# Substitutions in a nanobody against mitochondrial ribosomal protein S34

The target was mitochondrial ribosomal protein S34 from Chloropicon roscoffensis, possibly just one domain of it.

Target sequence: MAAPLKQGVKLFEIVKKLPGLGIGRTVTRVTWPSDSYWRIVDVKPKVDGNSGKIWGYKVWKGEKQTSDHCKVFGSAKKVWTLLPKDAHPEKL

Starting nanobody: QVQLVESGGGLVQPRGSLRLSCAASGFVSDIVLRSWYRQAPGKEREMVSTIIMKTGKINYSDSVKGRFTISRDNAKNTVYLHMNSLKPEDTAVYYCNAMQVYRDPWGQGTQVTVSS

In silico complex, binder last:
């Protein structure tokens, strides 16, 4: 099968593989426009390590939408991808 | 703008200790998270430790848990990385970082070398 168009994964599939559970990293949904993402600030895994709560802040088209420690909803949906470490909004 | 300056790196023997400092200056009130990262030769930069400025919650990578401690001095706008039980694999350039909404300033890096 040829590689399909970009398909995301559950958010915990990303963070569980990252050192520090991905804190400081940027995630997005595969369908979102440029400069739209969550920055991960805090993670609390459940005992099995495969799910849990994730907090951060959301930026939408370059504009912060939430407080600095807002719960990320929809983490169990298969829609998430990890942005590169230096993929930041353009500097002001 | 926020500027970050690391200090305290150097050459140390295995099982030794070092304390790194990261002083922040400028508009420090907007910092969400202060972090230490490191980059060993031929490897990608990796997270070592973080502290959430609003809550004080601390996280460590698995490779340093139990050996390294992050702390802060808010009066000096400085975070520290206390490194104990150092191993040759801890040899790296250590960078501090501040997470802001629109910028992620980095320090210049400080070299830590653990001789075998």
């Amino acid at each position: 099968m040829a590689a399909p168009l970009k398909q995301g994964v559950k958010l915990f599939e990303i963070v569980k593989k990252l050192p520090g559970l991905g804190i400081g990293r940027t995630v997005t949904r595969v369908t979102w426009p440029s400069d739209s993402y969550w920055r991960i600030v805090d993670v609390k895994p459940k005992v099995d390590g495969n799910s849990g709560k994730i907090w951060g802040y959301k930026v939408w088209k370059g504009e912060k939408q939430t407080s600095d420690h807002c719960k990320v909803f929809g983490s169990a949906k298969k829609v998430w991808t990890l942005l590169p470490k230096d993929a930041h909004p353009e500097k002001l | 703008q926020v500027q970050l300056v690391e200090s305290g790196g150097g050459l140390v023997q295995p099982r030794g200790s070092l304390r790194l400092s990261c002083a922040a200056s400028g508009f420090v009130s907007d910092i969400v998270l202060r972090s230490w990262y490191r980059q060993a030769p031929g490897k990608e930069r990796e997270m070592v430790s973080t502290i959430i400025m609003k809550t004080g919650k601390i996280n460590y990578s698995d490779s340093v848990k139990g050996r390294f401690t992050i702390s802060r001095d808010n009066a000096k706008n400085t975070v520290y990385l206390h490194m104990n039980s150092l191993k040759p694999e801890d040899t790296a350039v250590y960078y501090c970082n501040a997470m802001q909404v629109y910028r992620d300033p980095w320090g210049q890096g400080t070299q830590v070398t653990v001789s075998s």

The starting design lay across the target's strands and neighbouring loops. In CDR1, Val32 touched target Val41, Tyr57 and Asp68, and Leu33 touched Ile23. CDR2 covered target Ile23, Val41 and Asp42, while CDR3 reached Gly24, Arg39, Tyr57 and Lys64. Numbering is sequential along each chain, without an antibody scheme.

However reasonable they look, all structures and binding effects here were computed, not measured. Each mutant was compared with the parent sequence, meaning the best design up to that point.

## L33I+K57R

Nanobody Leu33 rested on target Ile23, and Lys57 formed a salt bridge with target Asp42. Together, the substitutions were predicted to boost binding greatly, and the mutant became the parent sequence.

Ile33 added target Val41, while Arg57 kept the bridge and hydrogen-bonded to the target's Val43 backbone. Arginine's broad guanidinium group can serve several partners, which may explain part of the gain. Framework Tyr37 and Met47 also picked up target Lys85 and Pro19, respectively.

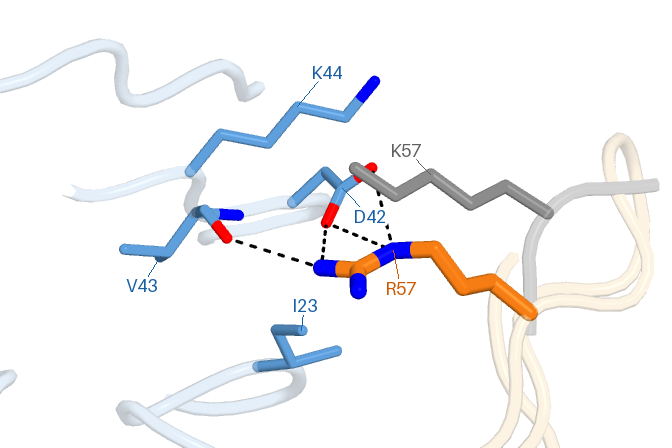
K57R near target Ile23, Asp42 and Val43, with the old side chain gray, the new one orange and target residues blue. Throughout, dashed lines are the polar contacts of just the one model drawn; the text goes by what most predictions agree on, which may be fewer bonds.

## K54S+R57E

In CDR2, Lys54 and Arg57 paired with target Asp68 and Asp42, respectively. This mutant scored far below the parent sequence and had no reliable pose. Removing both positive charges and placing an acid near Asp42 probably turned attraction into repulsion.

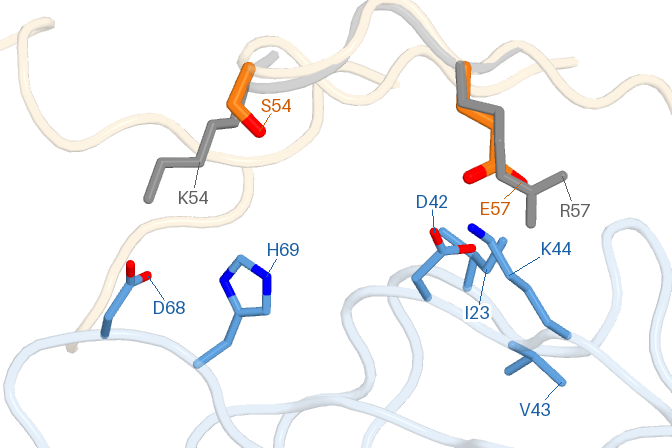
K54S+R57E laid onto the parent's pose, near target Asp42, Val43 and Asp68.

## V28T+R57K

Nanobody Val28 had no stable target contact, while Arg57 held target Asp42 and Val43. The modelled interaction got weaker. Lys57 retained the salt bridge but lacked the backbone hydrogen bond. Since Thr28 also made no lasting contact, losing arginine was the likelier cause.

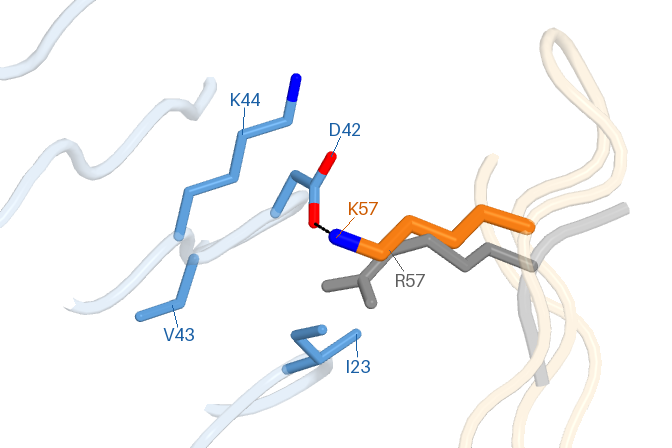
R57K beside target Asp42 and Val43.

## M99D

Met99, in CDR3, lay against target Gly24 and Arg39. Aspartate was expected to reduce affinity sharply, and no dependable pose emerged. Despite the nearby positive charge, this spot seemed to need methionine's long, nonpolar chain.

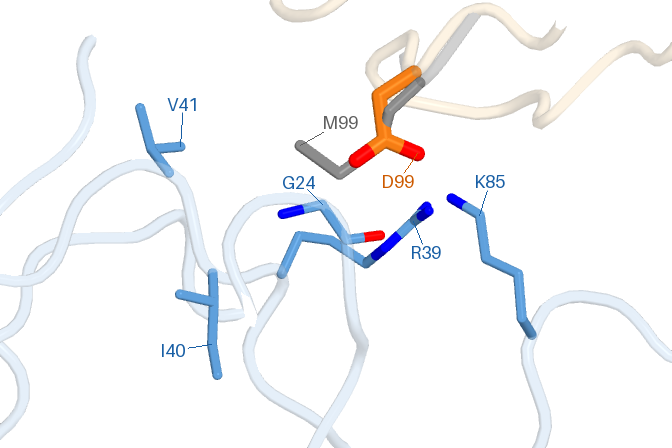
M99D superimposed on the parent's pose, by target Gly24 and Arg39.

## I33F+R103K

Nanobody Ile33 nestled against target Ile23 and Val41, whereas Arg103 only grazed target Arg39. The pair was predicted to diminish binding severely, leaving the placement uncertain. A phenyl ring may have been too bulky at 33, though it was not tested alone.

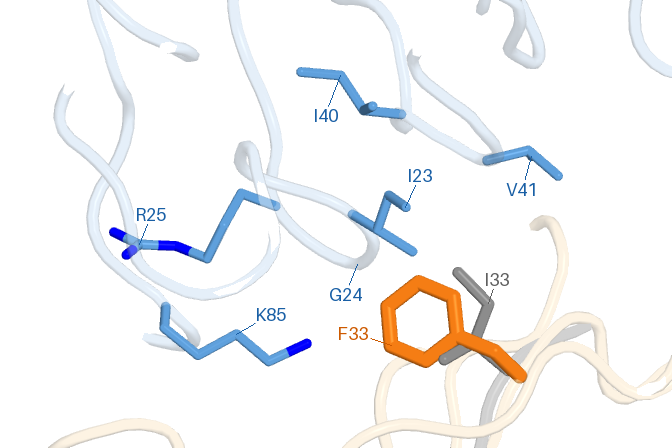
I33F overlaid on the parent's pose, near target Ile23, Gly24 and Val41.

## M99R+Y102V

Nanobody Met99 touched target Gly24 and Arg39. Tyr102 covered target Val59, Glu63 and Lys64, hydrogen-bonding to the Lys64 backbone. The mutant scored well below the parent sequence, without a credible pose. Arg99 might have repelled target Arg39, and valine may have been too short at 102.

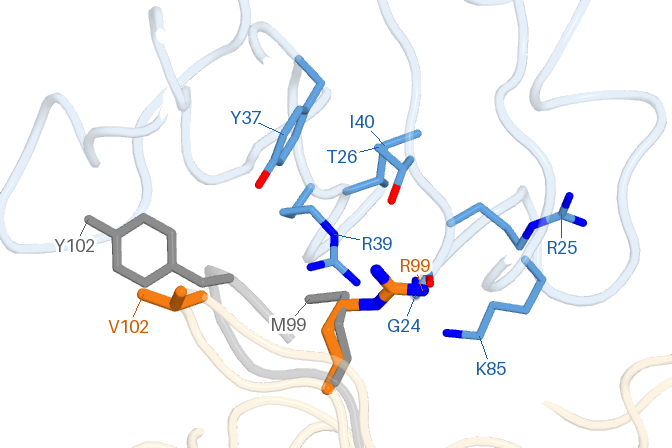
M99R+Y102V placed on the parent's pose, with target Gly24, Arg39 and Lys85.

## D104E

Asp104, in CDR3, bridged to target Arg39 and Lys85, close to the like-charged Asp86. With glutamate, the modelled interaction became much weaker and the pose unreliable. Charge was preserved, so the extra methylene probably misplaced the carboxylate, perhaps toward Asp86.

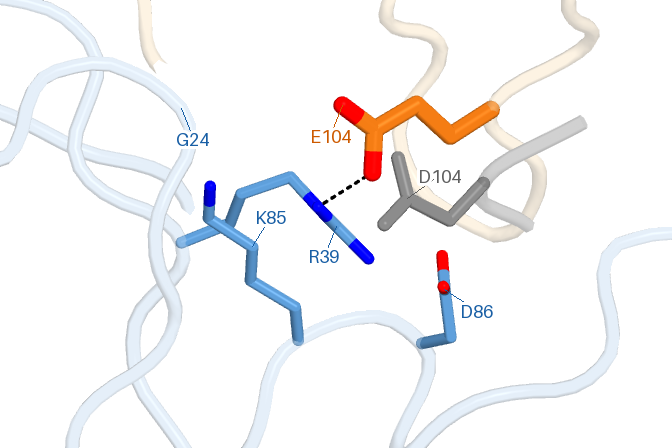
D104E among target Arg39, Lys85 and Asp86.

## I52V+N59L

In CDR2, Ile52 contacted target Ile23, Val41 and Asp42, and Asn59 touched target Gly20. These substitutions were expected to enhance affinity, and both were carried forward.

Val52 only brushed the target, but Leu59 reached Ile23 as well as Gly20. Nanobody Arg57 also settled against Ile23, Ile33 traded target Val41 for Gly24, and the Arg103 backbone hydrogen-bonded to target Arg39. Better nonpolar cover of Ile23 plausibly helped, although neither substitution was isolated.

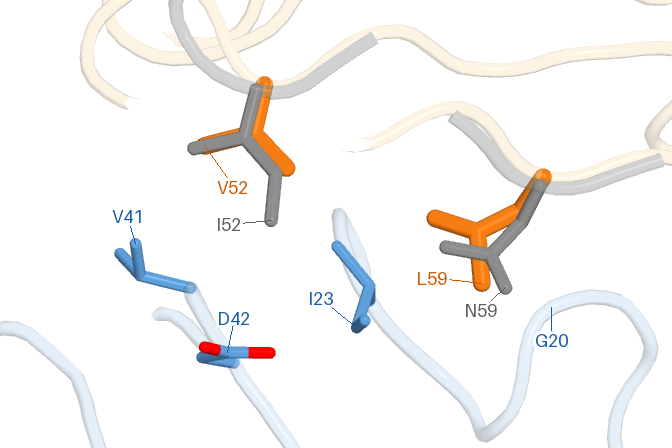
I52V+N59L around target Gly20, Ile23, Val41 and Asp42.

## V32Y+V101D

Nanobody Val32 leaned on target Val41 and Tyr57. Val101 touched target Tyr57 and Lys64, its backbone hydrogen-bonding to Arg39. The mutant scored far below the parent sequence.

Tyr32 gained a hydrogen bond and Asp101 a salt bridge, both with target Lys64. However, the backbones at nanobody 101 and 103 lost their bonds to Arg39. The new polar contacts apparently could not repay that disruption.

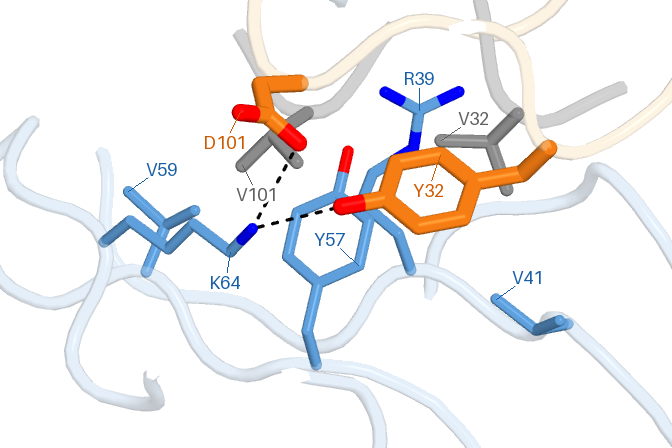
V32Y+V101D near target Arg39, Val41, Tyr57 and Lys64.

## D104P

Nanobody Asp104 formed salt bridges with target Arg39 and Lys85. Proline was predicted to diminish binding markedly. It made no lasting contact, and the pose shifted, bringing nanobody Asp30 near target Asp68. Lost charge and a constrained backbone could both have contributed.

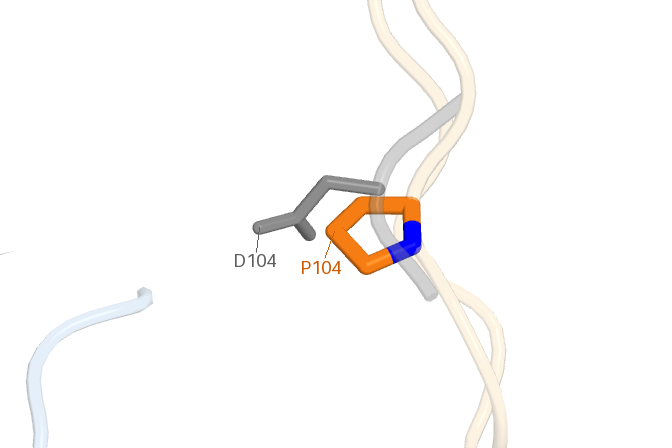
D104P with the parent laid onto the new pose and no target residue close enough to draw.

## T50K+D104N

Nanobody Thr50 skimmed target Ile23, while Asp104 paired with target Arg39 and Lys85. The modelled interaction weakened greatly, and no trustworthy pose was found. Neutral asparagine cannot form salt bridges, and lysine probably sat poorly beside nonpolar Ile23.

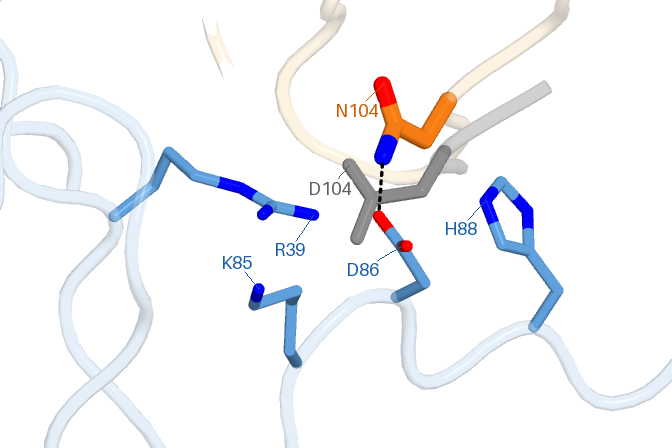
D104N near target Arg39, Lys85 and Asp86.

## V32N+N97L

Nanobody Val32 contacted target Val41 and Tyr57, and Asn97 hydrogen-bonded to target Lys85. A large drop in affinity was expected for this mutant. Asn32 hydrogen-bonded to Tyr57 but left Val41, while Leu97 found no steady partner. Losing the bond to Lys85 may have cost more than the new one returned.

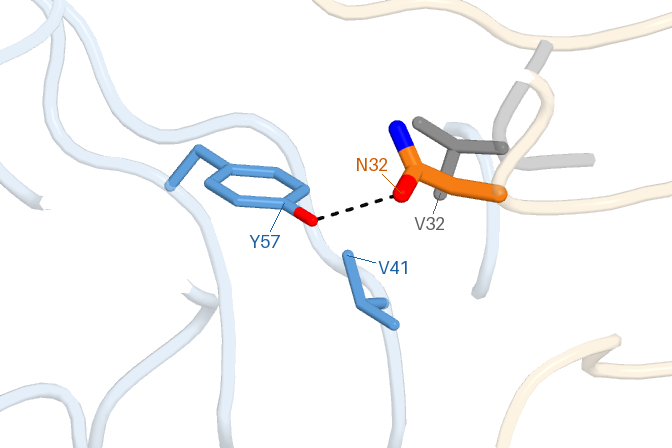
V32N beside target Val41 and Tyr57.

## K54G+L59Y

Nanobody Lys54 paired with target Asp68, and Leu59 lay on target Gly20 and Ile23. The result scored much lower than the parent sequence. Tyr59 kept both contacts, but Gly54 lost the salt bridge and nanobody Arg57 slipped off Ile23. The missing charge was a likely cause, possibly compounded by crowding from the ring.

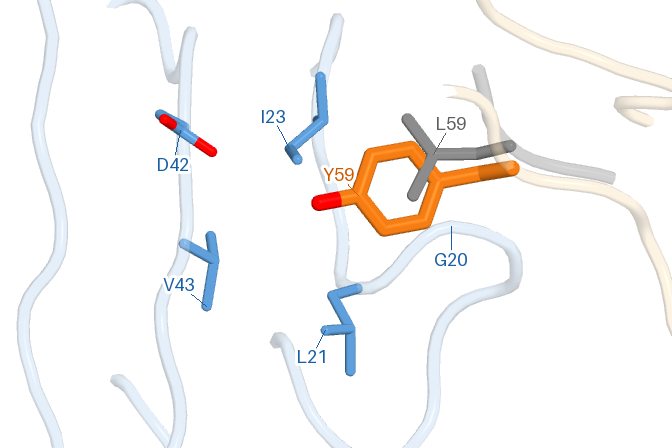
L59Y near target Gly20, Ile23 and Asp42.

## R57Y+M99W

Nanobody Arg57 engaged target Ile23, Asp42 and Val43, while Met99 met target Gly24 and Arg39. The two aromatics were predicted to diminish binding steeply and gave no convincing pose. Tyrosine could not replace the salt bridge, and tryptophan may have overfilled methionine's space.

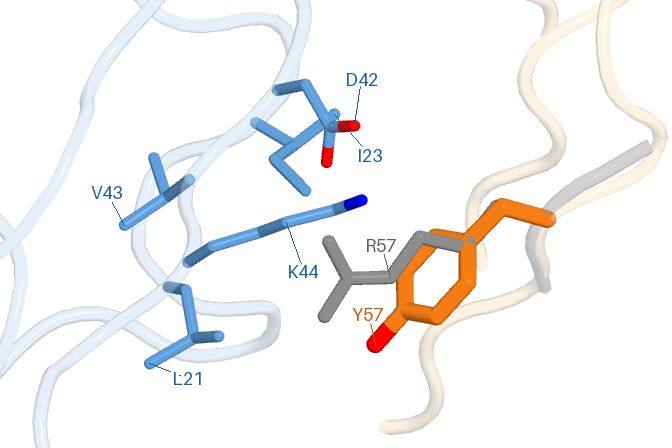
R57Y set onto the parent's pose, by target Ile23, Asp42 and Val43.

## R57L+L59P

Nanobody Arg57 and Leu59 shared target Ile23, with Arg57 also holding Asp42 and Val43. The modelled interaction got far weaker, and the placement became doubtful. Leucine offers neither charge nor side-chain hydrogen bonds, and proline may have distorted the nanobody's strand.

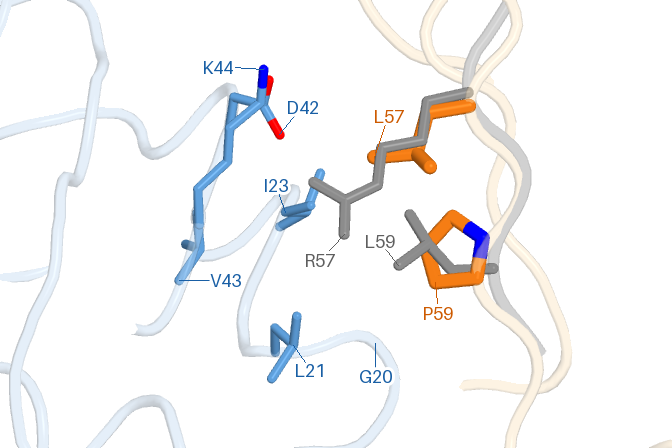
R57L+L59P mapped onto the parent's pose, near target Gly20, Ile23, Asp42 and Val43.

## V101I+Y102R

In CDR3, Val101 contacted target Arg39, Tyr57 and Lys64, and Tyr102 spanned target Val59, Glu63 and Lys64. This combination was expected to reduce affinity. Ile101 preserved valine's contacts. Arg102 kept Val59 and hydrogen-bonded to the target's Gly62 backbone, but lost Glu63 and Lys64, suggesting it was the poorer fit.

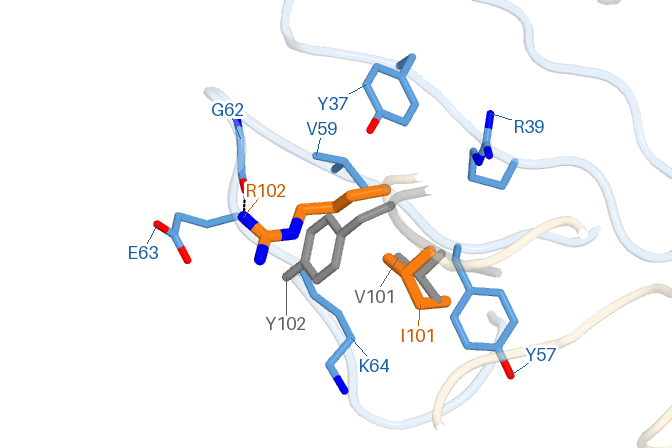
V101I+Y102R near target Tyr57, Val59, Gly62, Glu63 and Lys64.

## Y102L

Nanobody Tyr102 rested on target Val59, Glu63 and Lys64, with a hydrogen bond to the Lys64 backbone. The leucine mutant scored above the parent sequence and replaced it.

Leu102 kept only Val59 and Glu63. Nanobody Ile33 regained target Val41 as Val32 lost it, and Asp104 gave up its bridge to Arg39. Leucine may have fitted more snugly, but the contacts did not clearly explain the gain.

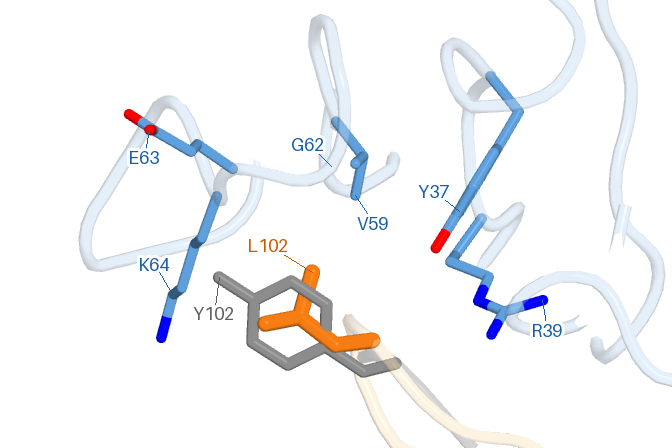
Y102L beside target Val59, Glu63 and Lys64.

## The resulting design

The best design overall carried L33I+I52V+K57R+N59L+Y102L. It scored far above the start, with a confidently predicted interface.

Final nanobody: QVQLVESGGGLVQPRGSLRLSCAASGFVSDIVIRSWYRQAPGKEREMVSTIVMKTGRILYSDSVKGRFTISRDNAKNTVYLHMNSLKPEDTAVYYCNAMQVLRDPWGQGTQVTVSS

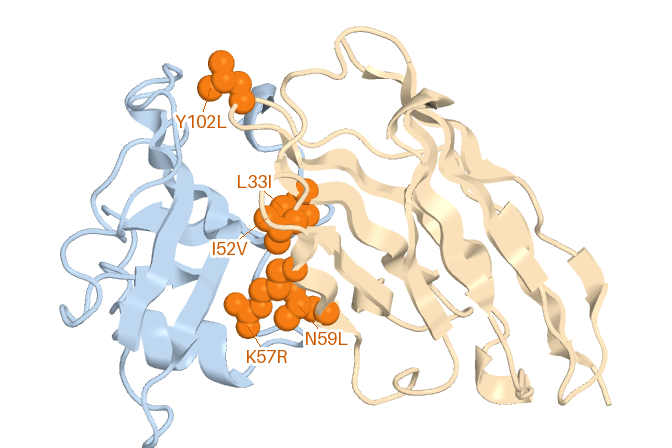
The whole final complex, with the target pale blue, the nanobody pale orange and side chains that differ from the start as orange spheres.

## What this target wants from a binder

The predictions favored aliphatic side chains on the target's nonpolar patches: nanobody Ile33 and Leu59 around target Ile23, Met99 over Gly24 and Arg39, Val32 and Val101 against Tyr57, and Leu102 on Val59. Backbone hydrogen bonds from CDR3 to target Arg39 accompanied this packing.

They also favored well-placed polar groups: nanobody Arg57 for target Asp42 and the Val43 backbone, Lys54 for Asp68, and Asn97 and Asp104 for Lys85, which framework Tyr37 and Trp106 also touched.

The clearest substitutions to avoid, each tested alone, were aspartate at nanobody position 99 and glutamate or proline at 104. Paired substitutions argued less directly against removing the positive charge at 54 or 57 and against aromatics at 32, 33, 59 or 99. Overall, the predictions favored close fit and correctly positioned charges over simply adding polar contacts.